The target, a cytotoxic translational repressor from a Verrucomicrobiota toxin-antitoxin system: MSDRRRHYESHLSSAAAAFVIGLPRCKQRLVLDLADQLAAHPFQVSDYRETDAAGRMVENLLCDGYLFSYWVDHASREVRITDIIKI

The starting binder, a nanobody: EVQLQASGGGFVQPGGSLRLSCAASGSLLSLEAVGWFRQAPGKEREFVSAINARDDDSSYYADSVKGRFTISRDNSKNTVYLQMNSLRAEDTATYYCAPLGRRGSRYGPDYWGQGTQVTVSS

The site centres on target strand residues Asp47, Tyr48 and Leu62, flanked by the target's Gln44 to Ser46 loop and its C-terminal Ile87. Numbering is sequential along each chain, and residues belong to the binder unless marked as the target's. All structures and outcomes here are a structural model's predictions, plausible but untested by experiment.

## Variant 1

In CDR2, Ser58 rests against target Ile87; in CDR3, Arg106 contacts target Asp47 and hydrogen-bonds to the backbone of target Ser46. What follows from isoleucine in place of Ser58 and leucine in place of Arg106?

Result: Predicted binding is stronger, and this becomes the parent sequence. Ile58 covers target Lys86 and Ile87, Leu106 only grazes target Asp47, and Tyr107 gains contacts with target Ser46 and Tyr48. The added packing probably helps.

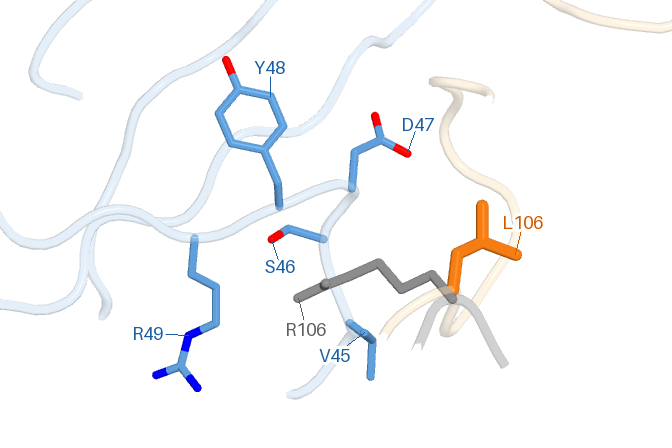
Leucine (new, orange) in place of Arg106 (old, gray), beside target Val45 to Arg49 (blue). The close-ups each come from a single predicted structure, whose polar contacts are dashed; the text counts only contacts that most of the models share.

## Variant 2

The Gly101 backbone hydrogen-bonds to target Asp47, which Arg102 now only brushes. How does CDR3 take valine in place of both Gly101 and Arg102?

Result: Predicted binding is greatly reduced, and no reliable pose emerges. Two branched side chains may distort the loop.

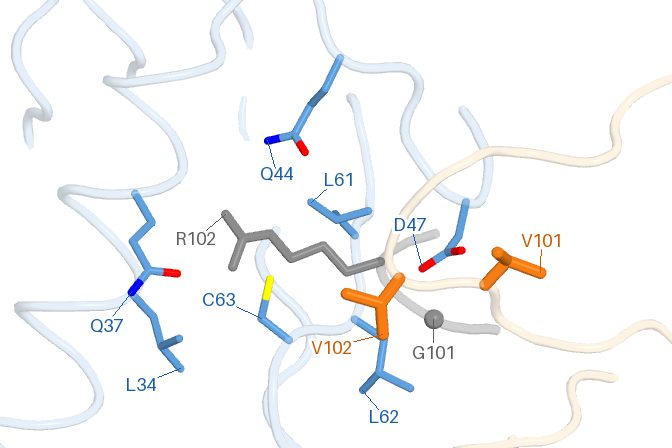
Valine in place of Gly101 and Arg102, near target Gln44, Asp47 and Leu62.

## Variant 3

Ala50 in CDR2 touches target Ile87, while Leu100 in CDR3 lies against target Asp47, Tyr48 and Leu62. What about proline in place of Ala50 and valine in place of Leu100?

Result: Predicted affinity decreases. Pro50 keeps its contact, but Val100 retains only target Leu62, suggesting it is too short.

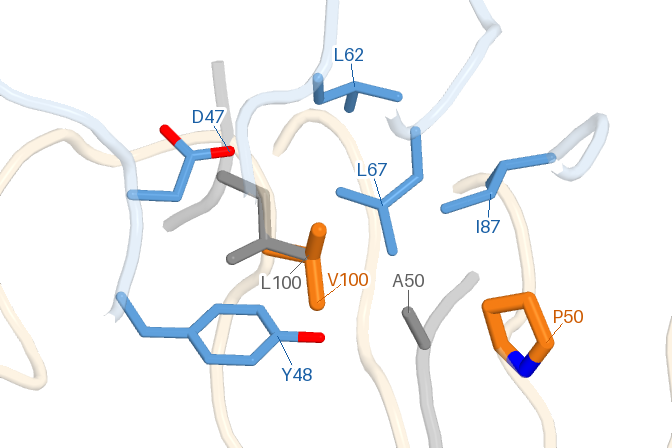
Proline in place of Ala50 and valine in place of Leu100, with target Tyr48, Leu62 and Ile87.

## Variant 4

Ile58 sits against target Lys86 and Ile87. What does serine in place of Ile58 do?

Result: Predicted binding is weaker. Ser58 reaches only target Ile87, and Ala50 and Tyr107 also lose contacts. This reversal isolates a benefit of isoleucine, probably its larger nonpolar surface.

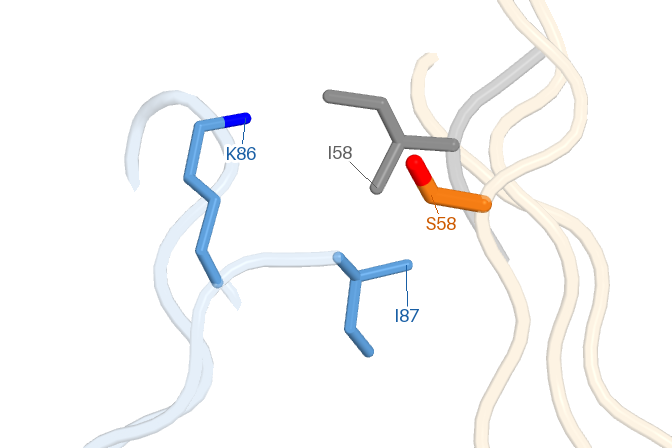
Serine in place of Ile58, beside target Lys86 and Ile87.

## Variant 5

Glu32 in CDR1 lies near the likewise negative target Asp64, and Ile58 meets target Lys86 and Ile87. How do tyrosine in place of Glu32 and glutamate in place of Ile58 fare?

Result: Predicted affinity decreases sharply, and the binder's placement becomes uncertain. Losing isoleucine's packing may contribute, though the two effects cannot be separated.

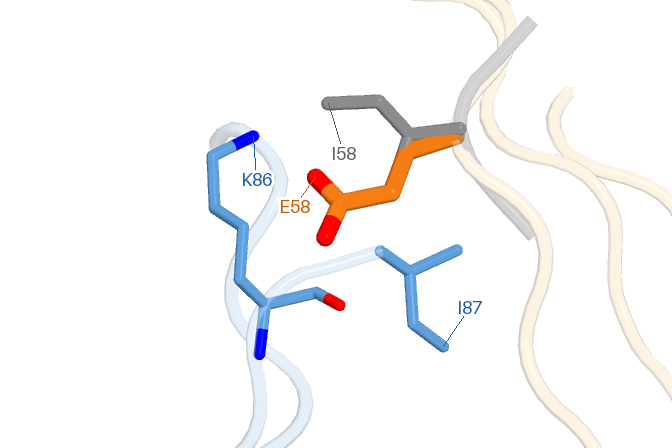
Glutamate in place of Ile58, laid onto the parent's pose by target Lys86 and Ile87.

## Variant 6

Ala33 in CDR1 skims target Leu62, and Ile51 in CDR2 skims target Ile87. What happens with isoleucine in place of Ala33 and tyrosine in place of Ile51?

Result: Predicted binding is much weaker, with no dependable pose. Such marginal contacts do not explain the loss.

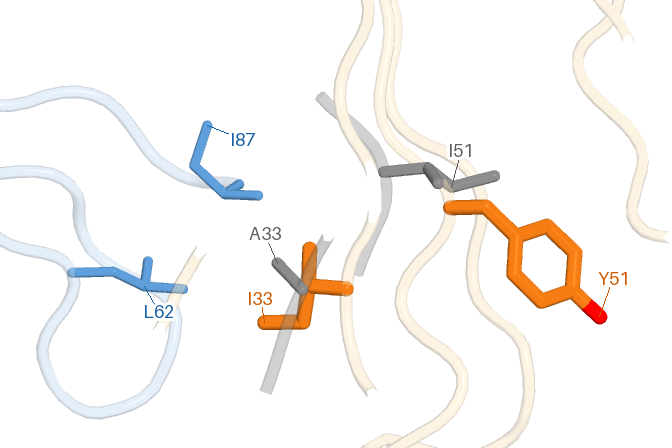
Isoleucine in place of Ala33 and tyrosine in place of Ile51, near target Leu62 and Ile87.

## Variant 7

Leu100 touches target Asp47, Tyr48 and Leu62. Tyr107 lies across target Val45, Tyr48 and Arg49 and hydrogen-bonds to target Ser46. What comes of phenylalanine in place of Leu100 and isoleucine in place of Tyr107?

Result: The pair is predicted to destabilize the complex severely. Phe100 keeps leucine's partners, whereas Ile107 makes no lasting contact, so losing tyrosine's ring and hydroxyl is the likelier cause.

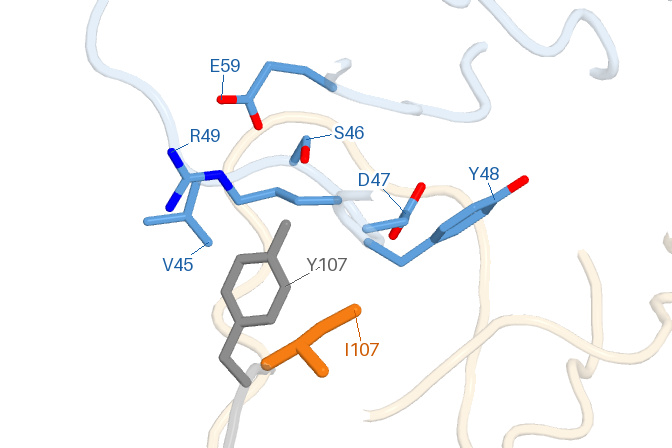
Isoleucine in place of Tyr107, beside target Val45 to Arg49.

## Variant 8

Glu32 remains near the negative target Asp64, while Gly104 in CDR3 hardly meets target Val45 and Ser46. What about aspartate in place of Glu32 and phenylalanine in place of Gly104?

Result: Predicted binding is improved, and both edits join the parent sequence. In a shifted pose, Phe104 leans on target His41 and its backbone hydrogen-bonds to target Gln44. Arg103 engages target Gln37 and Cys63, and Ser105 bonds to target Val45, although Ala50 and Tyr107 lose contacts. Asp32 just brushes target Leu62. The ring may anchor CDR3, and the shorter acid may ease repulsion.

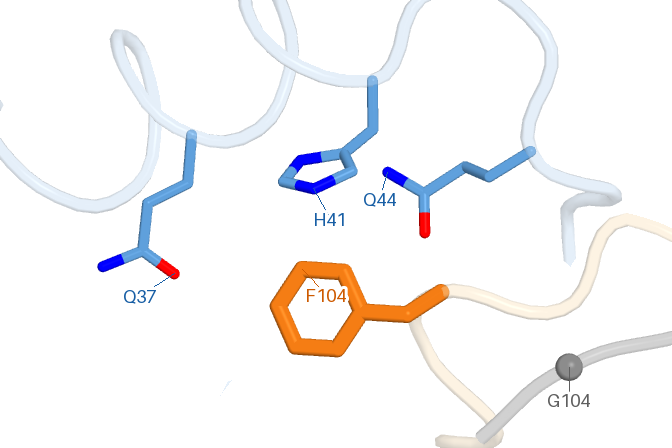
Phenylalanine in place of Gly104 near target Gln37, His41 and Gln44, with the old binder laid onto the new pose.

## Variant 9

Gly101 still bonds through its backbone to target Asp47. What does leucine in place of Gly101 do?

Result: Predicted affinity decreases steeply, leaving no trustworthy pose. The loop probably needs glycine's small size or unusual backbone angles here.

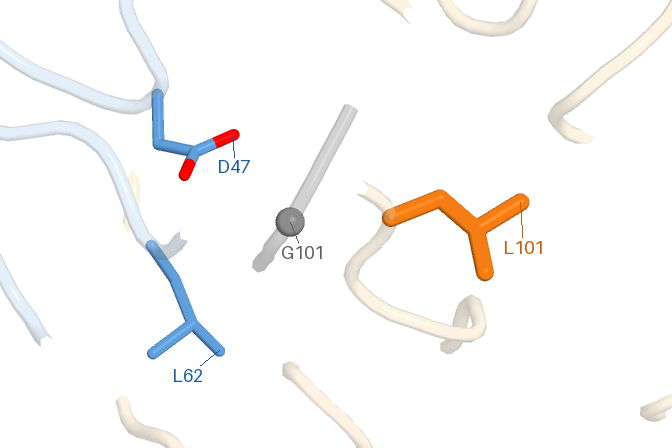
Leucine in place of Gly101, near target Asp47 and Leu62.

## Variant 10

Ser105 in CDR3 shares a backbone-to-backbone hydrogen bond with target Val45. How does glycine in place of Ser105 fare?

Result: Predicted binding is reduced. That bond disappears, as do those from Arg103 and Phe104 to target Gln37 and Gln44. Glycine may leave this stretch too flexible.

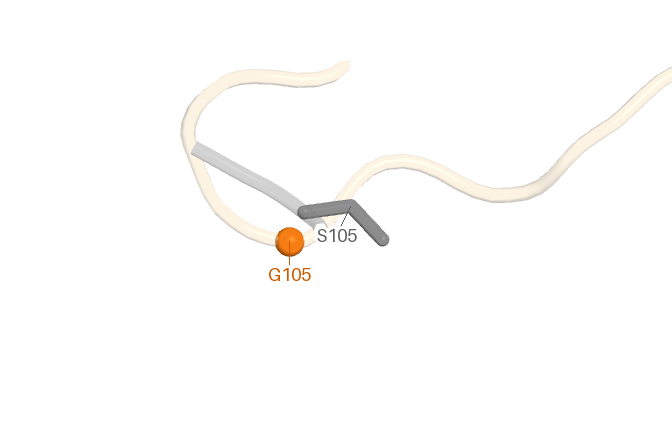
Glycine in place of Ser105, with no target residue close enough to draw.

## Variant 11

Gly101 bonds to target Asp47, and Phe104 engages target His41 and Gln44. What follows from proline in place of Gly101 and tyrosine in place of Phe104?

Result: Predicted binding is far weaker. The pose shifts, Pro101 loses the bond, and Tyr104 finds no steady partner. Proline, rigid and lacking an amide hydrogen, may reshape the loop; tyrosine's own effect is unresolved.

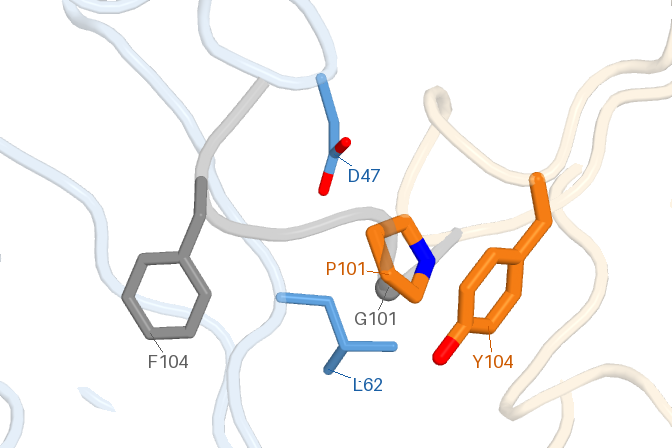
Proline in place of Gly101 and tyrosine in place of Phe104, overlaid in the new pose by target Asp47 and Leu62.

## Variant 12

Ser105 bonds to target Val45, and Leu106 now rests on target Phe43. What about tyrosine in place of Ser105 and phenylalanine in place of Leu106?

Result: These edits are predicted to destabilize the complex. The pose moves, neither ring settles on the target, and Arg103 and Phe104 lose hydrogen bonds. Adjacent rings may fit this stretch poorly.

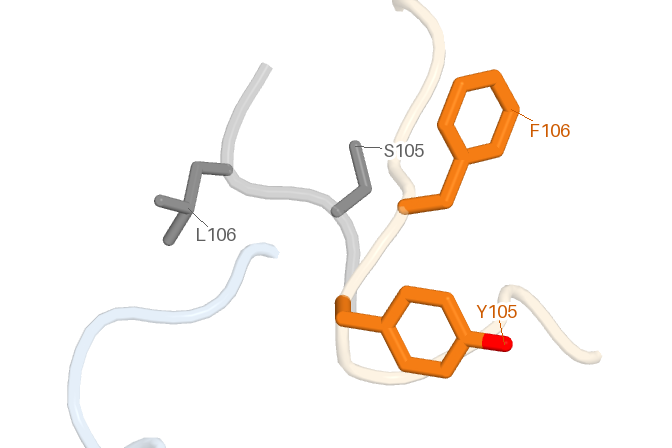
Tyrosine in place of Ser105 and phenylalanine in place of Leu106, overlaid in the new pose.

## Variant 13

Ser105 holds target Val45 through its backbone alone. What happens with arginine in place of Ser105?

Result: Predicted affinity increases, and the parent sequence takes up this edit. Arg105 keeps the backbone bond, lies along target Val45 and hydrogen-bonds to the backbone of target Ser46. Its long stem and polar tip apparently outweigh Leu106 losing target Phe43.

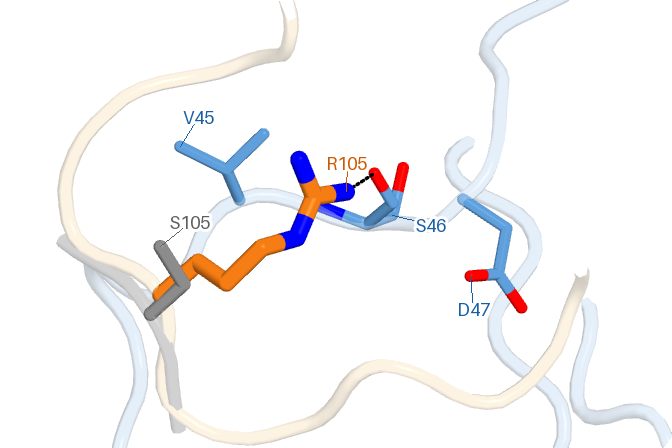
Arginine in place of Ser105, beside target Val45, Ser46 and Asp47.

## Variant 14

Gly101 contacts target Asp47, and Phe104 target His41 and Gln44. How do tyrosine in place of Gly101 and asparagine in place of Phe104 fare?

Result: Predicted binding is drastically reduced, and the binder cannot be placed reliably. Crowding at 101 could suffice, though losing the ring at 104 may add to it.

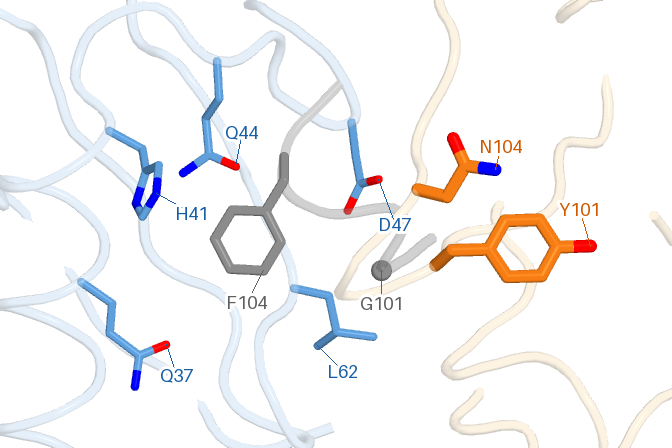
Tyrosine in place of Gly101 and asparagine in place of Phe104, laid onto the parent's pose by target His41, Gln44 and Asp47.

## Variant 15

Gly101 bonds to target Asp47, and Arg105 to target Val45 and Ser46. What comes of asparagine in place of Gly101 and leucine in place of Arg105?

Result: Predicted binding is weaker. In a different pose, Asn101 has no stable contact and Leu105 meets target Ala17, Ile21 and Leu32. That nonpolar patch seemingly cannot repay the lost hydrogen bonds.

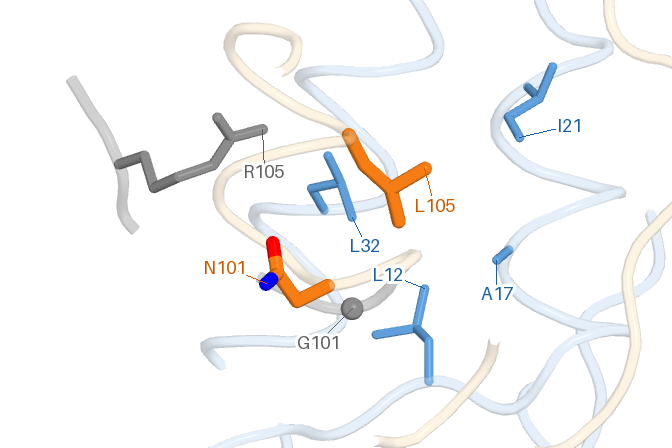
Asparagine in place of Gly101 and leucine in place of Arg105, overlaid in the new pose by target Ala17, Ile21 and Leu32.

## Variant 16

Phe104 presses on target His41 and bonds to target Gln44. What does isoleucine in place of Phe104 do?

Result: Predicted affinity decreases. Ile104 has no steady contact, Arg103 releases target Gln37 and Cys63, and Arg105 loses its bond to target Val45. A flat ring seems to support the loop as this branched chain cannot.

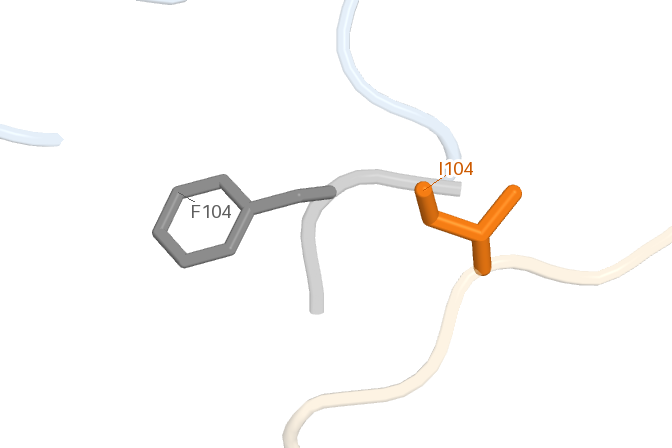
Isoleucine in place of Phe104, overlaid in the new pose.

## Variant 17

Leu100 touches target Asp47, Tyr48 and Leu62, and Phe104 target His41 and Gln44. What about phenylalanine in place of Leu100 and leucine in place of Phe104?

Result: The exchange is predicted to destabilize the complex greatly. Phe100 trades target Tyr48 for target Leu67, Leu104 disengages, and both neighbouring arginines lose contacts. The missing ring at 104 probably hurts again, perhaps compounded by bulk at 100.

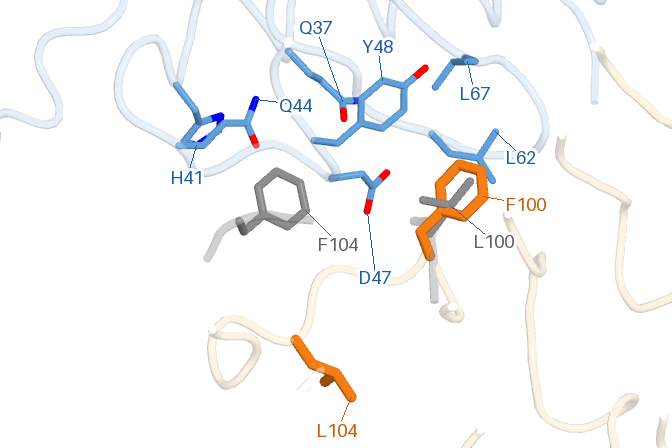
Phenylalanine in place of Leu100 and leucine in place of Phe104, with target His41, Tyr48, Leu62 and Leu67.

## Variant 18

The Gly101 backbone bonds to the acidic target Asp47. How does lysine in place of Gly101 fare?

Result: Predicted binding is much weaker, with no credible pose. Opposite charge apparently cannot compensate for losing glycine.

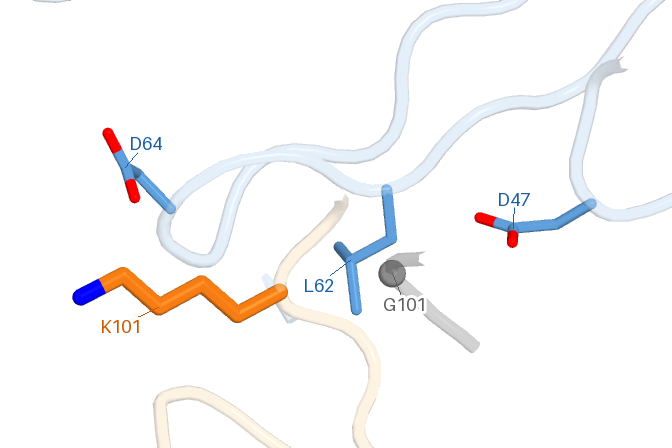
Lysine in place of Gly101, near target Asp47, Leu62 and Asp64.

## What this target wants

Variant 13 is the best design, carrying Asp32, Ile58, Phe104, Arg105 and Leu106. Its interface is confidently modelled, and its predicted binding is far stronger than at the start.

Its sequence: EVQLQASGGGFVQPGGSLRLSCAASGSLLSLDAVGWFRQAPGKEREFVSAINARDDDISYYADSVKGRFTISRDNSKNTVYLQMNSLRAEDTATYYCAPLGRRFRLYGPDYWGQGTQVTVSS

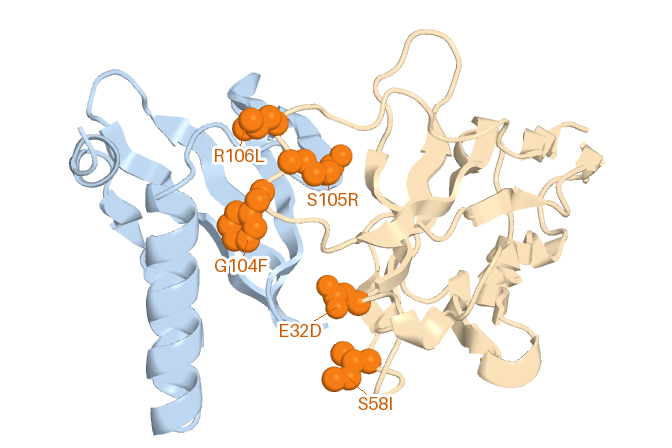
The final complex, with the target pale blue, the binder pale orange and the changed side chains as orange spheres.

The predictions favor a CDR3 whose backbone hydrogen-bonds along target Gln44 to Asp47, with glycine at 101, phenylalanine at 104 against target His41, and arginine at 105 along target Val45. They also favor nonpolar isoleucine at 58 against the target's C-terminus. Leu100 and framework Phe37, Phe47 and Trp112 surround target Tyr48, while Arg103 reaches target Gln37. Support for Leu100, Tyr107, Asp32 and Leu106 is less direct, since those positions change only in paired edits.

The predictions argue against any replacement tried for Gly101, aliphatic side chains at 104, glycine at 105 and serine at 58.